# Fitting an antibody to a DUF4115 domain

How can an antibody grip a surface where greasy side chains lie among arginines and lysines? Nonpolar groups gain from burial, while charges resist losing their water unless they find a partner. A DUF4115 domain-containing protein from Burkholderiaceae poses this problem across its strands and loops.

Target: RAGVSAAAPAQPASVAVAAGQSMVELKVKQDSWFSVRDKSGKELFSGLVRGGEAKQVAGDGPFKVTIGNKAGLDTVAFDGKPVDPAKYSAARGNVARFTLP

Starting antibody Fv: VH: QVQLQESGPGLVKPSETLSLTCTVSGYSINPGYFYGWIRQPPGKGLEWIGSIFAFILDEYNPSLKTRVTISVDTSKNQFSLKLSSVTAADTAVYYCAREGEDYDDDDDTFIWGFAIWGQGTMVTVSS VL: QSALTQPPSASGSPGQSVTISCTGTSSDILDGYEVSWYQQHPGKAPKLMIYEDDKRPSGVPDRFSGSKSGNTASLTVSGLQAEDEADYYCSSGDDDQPDVFGGGTKLTVL

This is the structural model for those sequences.
């Protein structure tokens, strides 16, 4: 069967979000370390996010978020909406910590 | 309960490298916390030396930055301080510290200051 | 030299309140940045009393309170008790400046 596929713009695959859960997304322009903990203190993700990439983490909010190499941050989004930069402008050195939502 | 203990030589000769180790017990070293070194010259105030986050993201006091390295050895559950080219001005009590408290708290408290400290170790720089 | 200025001493009588200030040496050092406060008794390691400007760790009495307005942070100790006699340090930092401690304030309870 001859197939015709429409080329879509490259986009990262969405992380599945269970009912009642929320999602945080980090996009970085430089390599940055990312940590997300759920409301119980469980670490849902920790690791390096390569510059030019994005990482999505789903879980039970509110989240405690830590971003290392804050200078490399492009955007932070919560449930698809950009987080107000004021949430992470008050930092200790090149590391930001804040709660979402 | 998390405990921190400094170890290393109490006497270091001028121009040599001061080398200290902080052993963490009661908890495995976690990349989600800052691990820091703070010093206090006799009779004086506290001076932050530097901190390491995520085992690779280090920040240092600008006045010390050219002489300081902080590193982590997860296999030994330790983090370390090296301060090169020491002088008498580096004589101080050296503390290791960690930000935050254990997650045993029912309120899921995540404390952003240096909540856990070692007892401190005196290092004298003298011939 | 510290970028955070504290008075070298403060004093009060038992049961009174004392406020210790911490001011950035240039404008807006503390504005938008989190301040911590530490208590240190002689011969002991510092103890975290306040983090994130005004939050207390578990086990710190509510008579210790923190606040911040613009480029000045304050630690208020109410209901002064003899054991409050200690050195107190503020600490903060920003994107371009590392963590830093103030010079410390010796609190005397008269």

Every structure and outcome here is computed, and none is measured. Numbering is sequential along each chain. Antibody residues are marked heavy-chain or light-chain, and all others belong to the target. Each trial is compared with the working design, the best so far.

## Trial 1

After changing heavy-chain alanine 54 to asparagine, heavy-chain glutamate 99 to glutamine and light-chain aspartate 95 to tyrosine, predicted binding deteriorates sharply. The original residues respectively rest against Trp33, form a salt bridge with Arg92 and form another with Lys70. The variant cannot be placed reliably. Removing the negative charges is a plausible cause, but the edits cannot be separated. All are dropped.

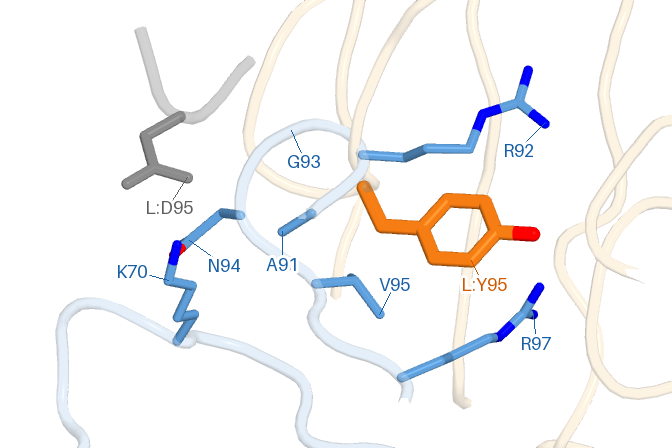
Light-chain aspartate 95 to tyrosine, laid onto the earlier pose near Lys70 and Arg92, with the old side chain gray, the new orange and target residues blue. Only one of the repeated predictions is pictured each time, with dashes for its possible hydrogen bonds; the description keeps to bonds found in a majority of the models.

## Trial 2

Changing heavy-chain leucine 57 to phenylalanine, aspartate 106 to proline and aspartate 108 to glycine makes a better predicted binder. In CDR-H2, the leucine lay against Gly68, whereas the larger ring reaches Leu48 and Asn69. The two CDR-H3 positions have little target contact before or after, and light-chain Pro98 now meets Gly93. The ring may bury more nonpolar surface, though its share is untested. All three edits carry forward.

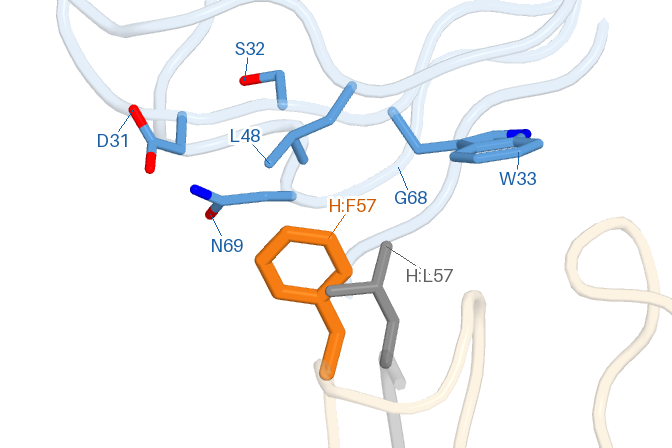
Heavy-chain leucine 57 to phenylalanine, near Leu48, Gly68 and Asn69.

## Trial 3

With heavy-chain proline 31 to leucine, phenylalanine 34 to isoleucine and isoleucine 56 to glutamine, predicted binding comes out weaker. The CDR-H1 replacements loosen their hold, the first on Trp33 and the second on Arg92 and Val95. The glutamine meets Ser32 in place of Leu48. New polar bonds to Arg37 apparently cannot offset this and the loss of the salt bridge between heavy-chain Glu99 and Arg92. The working design stands.

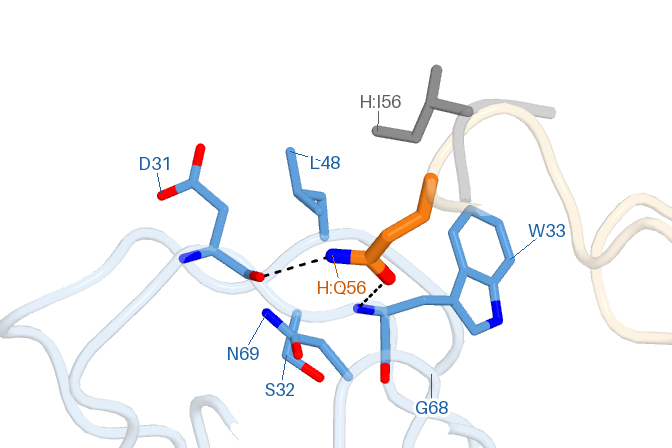
Heavy-chain isoleucine 56 to glutamine, near Ser32, Trp33 and Leu48.

## Trial 4

After light-chain tyrosine 33 to phenylalanine, predicted binding remains comparable. Either ring only grazes Ala91 from CDR-L1, suggesting that the hydroxyl contributes little. The tyrosine stays.

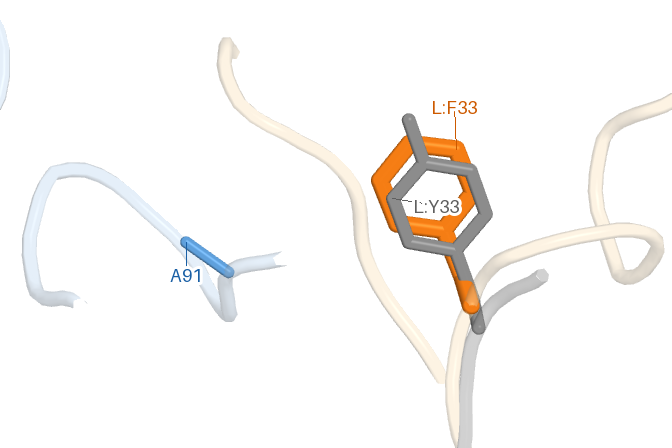
Light-chain tyrosine 33 to phenylalanine, beside Ala91.

## Trial 5

Changing heavy-chain isoleucine 56 to threonine makes a far poorer predicted binder. Isoleucine brushes Leu48, while the smaller, more polar threonine has no lasting target contact. So faint a contact hardly explains the size of the drop. Since glutamine here also belonged to a weaker variant, a nonpolar side chain may help support CDR-H2. Isoleucine stays.

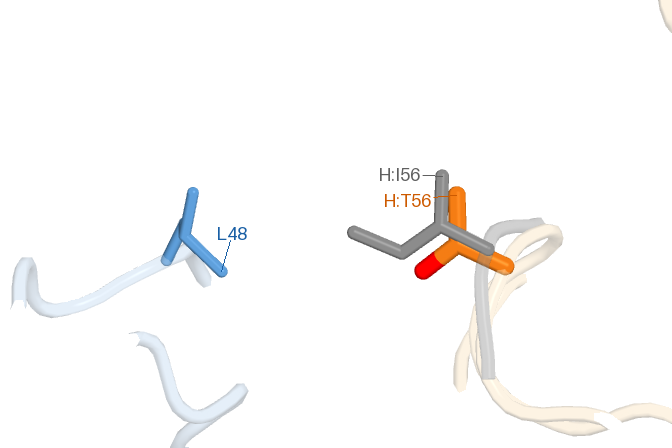
Heavy-chain isoleucine 56 to threonine, beside Leu48.

## Trial 6

With heavy-chain phenylalanine 34 to asparagine, heavy-chain phenylalanine 57 to tyrosine and light-chain aspartate 99 to glutamate, predicted binding comes out weaker. The tyrosine trades Leu48 for Trp33 and Gly68, hydrogen bonding to the Trp33 backbone, and the glutamate preserves a salt bridge with Arg92. The asparagine, however, gives up Arg92 and Val95, and heavy-chain Glu99 loses its bridge to Arg92. A disturbed fit around that arginine may be the cost. None of the edits is kept.

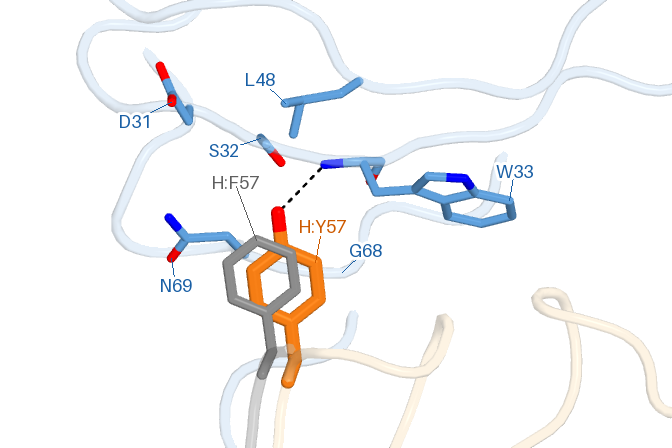
Heavy-chain phenylalanine 57 to tyrosine, near Trp33, Leu48, Gly68 and Asn69.

## Trial 7

After heavy-chain phenylalanine 34 to leucine, heavy-chain tryptophan 112 to glutamate and light-chain aspartate 95 to leucine, predicted binding deteriorates greatly. The antibody sits differently. Heavy-chain Leu34 has no stable contact, and the glutamate merely skims Arg97, where tryptophan covered Ala91, Arg92 and Arg97. Light-chain Leu95 meets Val95 and Arg97 instead of pairing with Lys70. With the whole pose changed, no single edit can be blamed, and all are dropped.

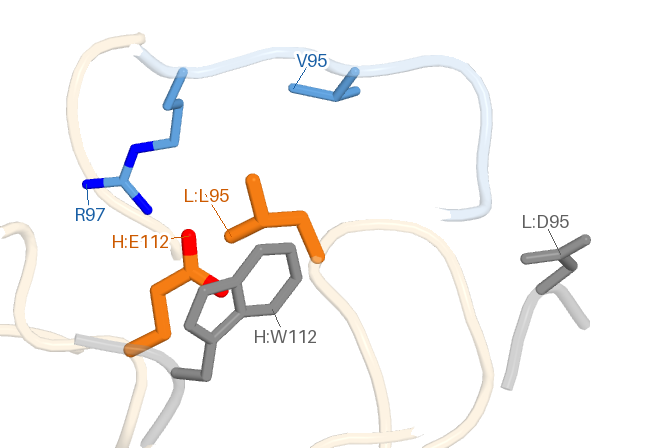
Light-chain aspartate 95 to leucine and heavy-chain tryptophan 112 to glutamate, near Val95 and Arg97, with the old binder laid onto the new pose.

## Trial 8

Changing heavy-chain glycine 108 to phenylalanine and threonine 109 to histidine makes a better predicted binder. Where glycine scarcely reached Lys64, the ring lies against Asp38, Lys39, Phe63, Lys64 and Thr99. The histidine replaces threonine's packing against Lys64 with a backbone hydrogen bond. Lysine's long hydrocarbon stem can support a ring, so broader CDR-H3 contact is a reasonable explanation. The pair carries forward.

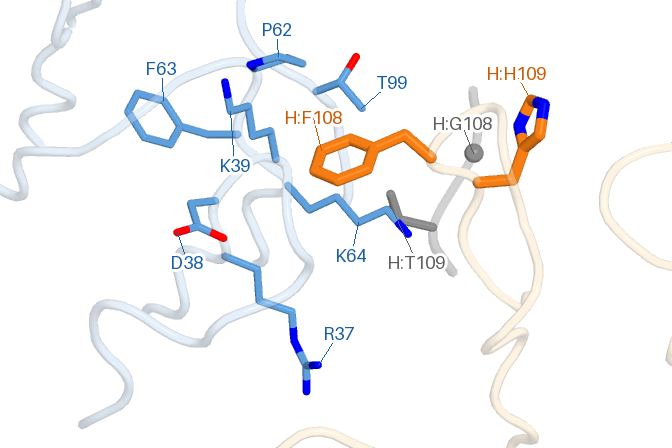
Heavy-chain glycine 108 to phenylalanine and threonine 109 to histidine, near Lys39, Phe63 and Lys64, with the old binder laid onto the new pose.

## Trial 9

With heavy-chain proline 106 to aspartate and tryptophan 112 to glutamate, predicted binding comes out stronger. The restored aspartate lightly touches Lys39 and Ser40, where proline had no firm contact. The glutamate retains only Arg97 among tryptophan's partners. Nearby, heavy-chain Asp107 gains a salt bridge with Lys64, and heavy-chain Phe108 exchanges some packing for a backbone hydrogen bond with Lys39.

A more acidic, resettled loop may suit this basic surface. The same glutamate appeared in the much weaker variant of trial 7, so the accompanying edits evidently matter. Both changes are kept.

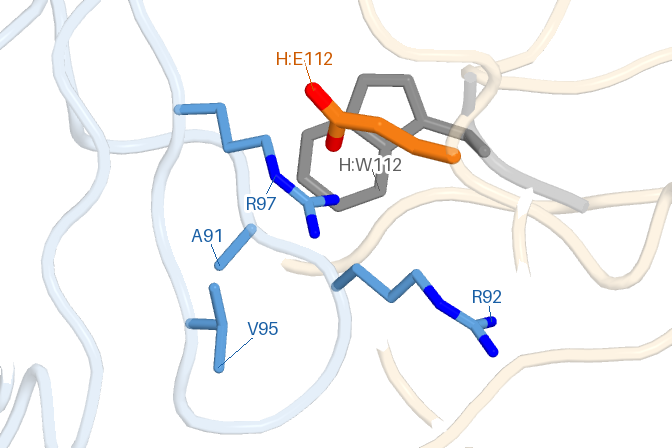
Heavy-chain tryptophan 112 to glutamate, near Ala91, Arg92 and Arg97.

## Trial 10

After heavy-chain phenylalanine 110 to asparagine, predicted binding remains comparable. The ring lies against Arg37 and Arg97, while asparagine keeps only Arg97. This CDR-H3 position seems not to require an aromatic group, but with no clear gain, phenylalanine stays.

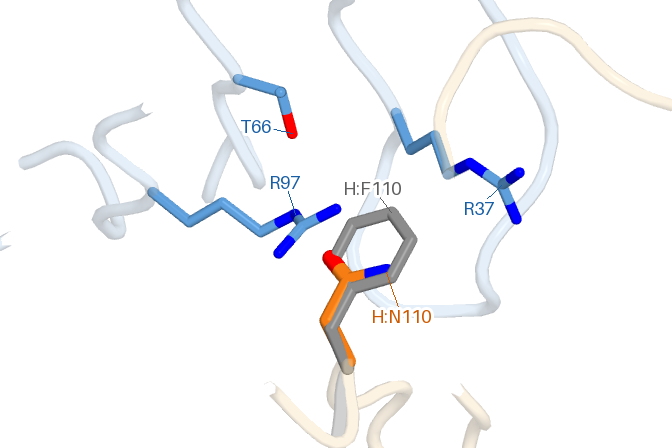
Heavy-chain phenylalanine 110 to asparagine, near Arg37 and Arg97.

## Trial 11

Changing heavy-chain glycine 113 to glutamine makes a poorer predicted binder. Both residues just graze Arg92, and heavy-chain Glu112 even gains a backbone hydrogen bond to Arg92 and a salt bridge with Arg97. The contacts do not explain the decline. Perhaps CDR-H3 needs glycine's small size or backbone freedom here. Glycine stays.

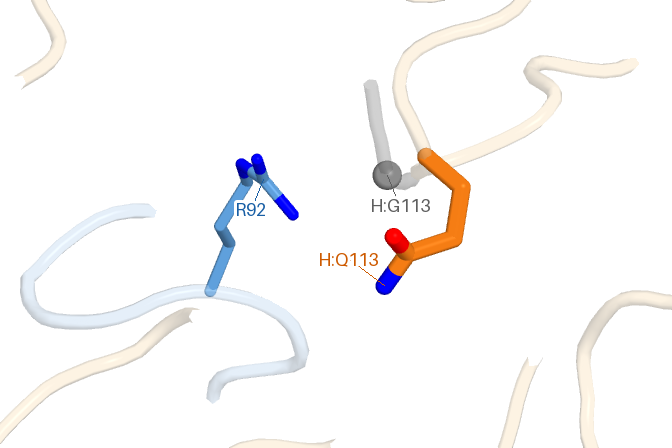
Heavy-chain glycine 113 to glutamine, beside Arg92.

## Trial 12

With heavy-chain aspartate 107 to glutamate and glutamate 112 to tryptophan, predicted binding comes out much weaker. The longer acid keeps its Lys39 contact and Lys64 salt bridge, while the tryptophan adds Arg92 and Ala96 to the existing Arg97 contact. These contacts leave the loss unexplained. Together with trial 9, the result hints that this version of the loop prefers the negative charge to the ring, although neither trial isolates that swap. Both edits are dropped.

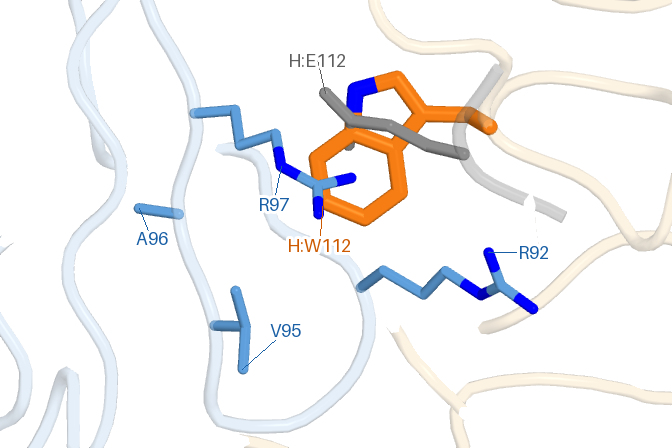
Heavy-chain glutamate 112 to tryptophan, near Arg92, Ala96 and Arg97.

## Trial 13

After heavy-chain tyrosine 33 to aspartate and light-chain glycine 32 to alanine, predicted binding deteriorates. The aspartate loses tyrosine's faint contacts with Arg37 and Arg97, and the alanine still brushes Ser89 and Ala90 but no longer Ala91. The larger cost may be indirect: heavy-chain Phe34 and Glu99 both let go of Arg92, despite gains in CDR-H2. The working design stands.

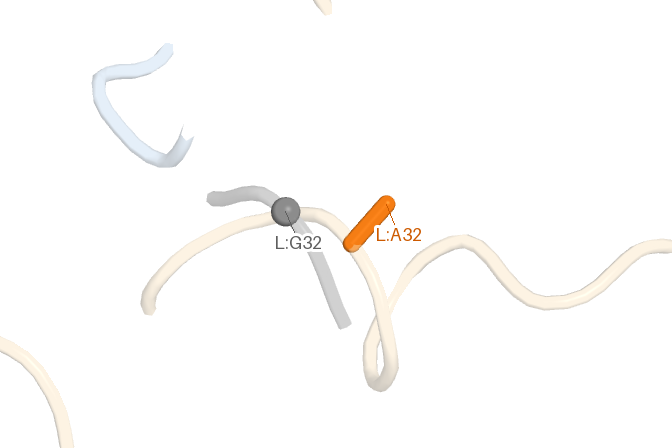
Light-chain glycine 32 to alanine, with the old binder laid onto the new pose and no target residue close enough to draw.

## Trial 14

Changing heavy-chain glycine 32 to aspartate makes a better predicted binder. Glycine offered only a backbone hydrogen bond to Arg97. Aspartate keeps it, adds hydrogen bonds to Trp33 and Ser35, and forms a salt bridge with Arg37. The credit belongs to this lone CDR-H1 edit, probably because its carboxylate finds both hydrogen-bond donors and a positive charge within reach. It carries forward.

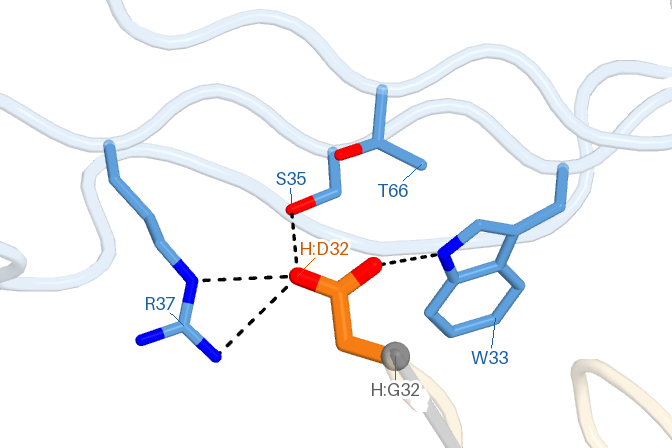
Heavy-chain glycine 32 to aspartate, near Trp33, Ser35 and Arg37.

## Trial 15

With heavy-chain phenylalanine 53 to aspartate, predicted binding comes out far weaker. This CDR-H2 ring covers Trp33, Thr66, Gly68 and Val95, and without it no dependable placement emerges. A small charged group presumably leaves this largely nonpolar patch unfilled and is costly to bury. Phenylalanine stays.

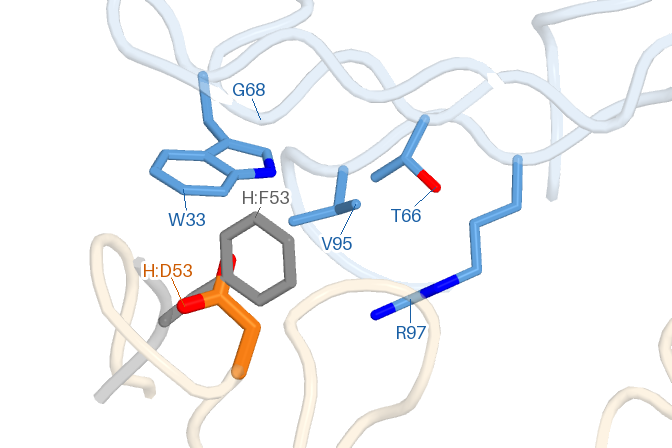
Heavy-chain phenylalanine 53 to aspartate, near Trp33, Thr66, Gly68 and Val95.

## Trial 16

After heavy-chain tyrosine 103 to valine and light-chain glutamate 34 to tyrosine, predicted binding remains comparable. Valine gives up only a glancing contact with Ser40. The new CDR-L1 tyrosine adds Ala90 while keeping glutamate's contacts with Ala91 and Arg92, including the backbone hydrogen bond to Ala91. That bond needs no particular side chain, which may explain the tolerance. Neither edit is kept.

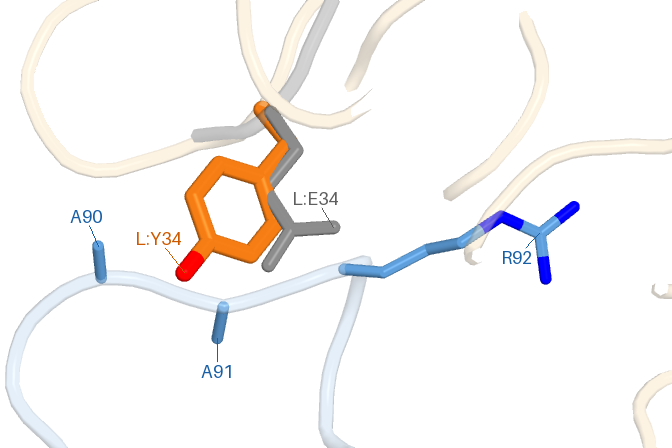
Light-chain glutamate 34 to tyrosine, near Ala90, Ala91 and Arg92.

## What this target wants

The best design comes from trial 14. It is predicted to bind far better than the start, with a confidently modelled interface. Its net changes are heavy-chain Asp32, Phe57, Phe108, His109 and Glu112.

Final design: VH: QVQLQESGPGLVKPSETLSLTCTVSGYSINPDYFYGWIRQPPGKGLEWIGSIFAFIFDEYNPSLKTRVTISVDTSKNQFSLKLSSVTAADTAVYYCAREGEDYDDDDFHFIEGFAIWGQGTMVTVSS VL: QSALTQPPSASGSPGQSVTISCTGTSSDILDGYEVSWYQQHPGKAPKLMIYEDDKRPSGVPDRFSGSKSGNTASLTVSGLQAEDEADYYCSSGDDDQPDVFGGGTKLTVL

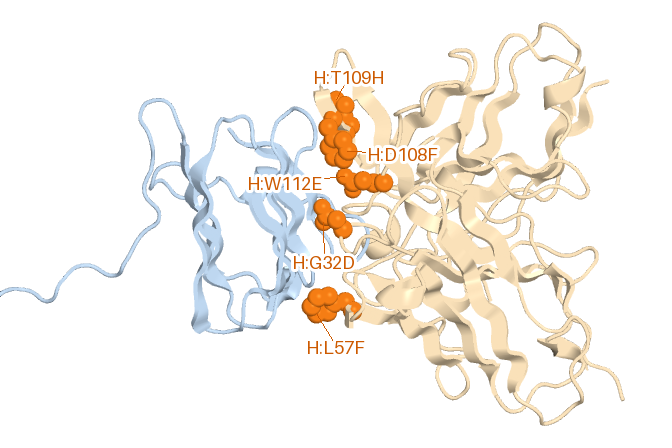
The final complex, with the target pale blue, the binder pale orange and side chains that differ from the start as orange spheres.

The predictions favor nonpolar cover on the patch running from Leu48 across Trp33 to Val95. Heavy-chain Phe53 and Ile56 have the clearest support, since replacing either alone with a smaller, more polar residue is very costly. Heavy-chain Phe34, against Arg92 and Val95, and Phe57, against Leu48, also look useful, as does Phe108 beside Arg37 and Ser40, though these were only edited in combination.

Around that patch, the predictions favor well-placed acids: heavy-chain Asp32 for Trp33, Ser35 and Arg37, heavy-chain Glu99 for Arg92 and Arg97, heavy-chain Asp107 for Lys64, and light-chain Asp99 for Arg92. Heavy-chain Glu112 appears to suit Arg97 in the final loop.

They disfavor charge in the nonpolar center, glutamine in place of heavy-chain Gly113, and changes that loosen the hold on Arg92. Neither extra contacts nor extra negative charge is enough alone: the modelled gains come when a side chain suits its immediate neighbors and the surrounding loops still fit.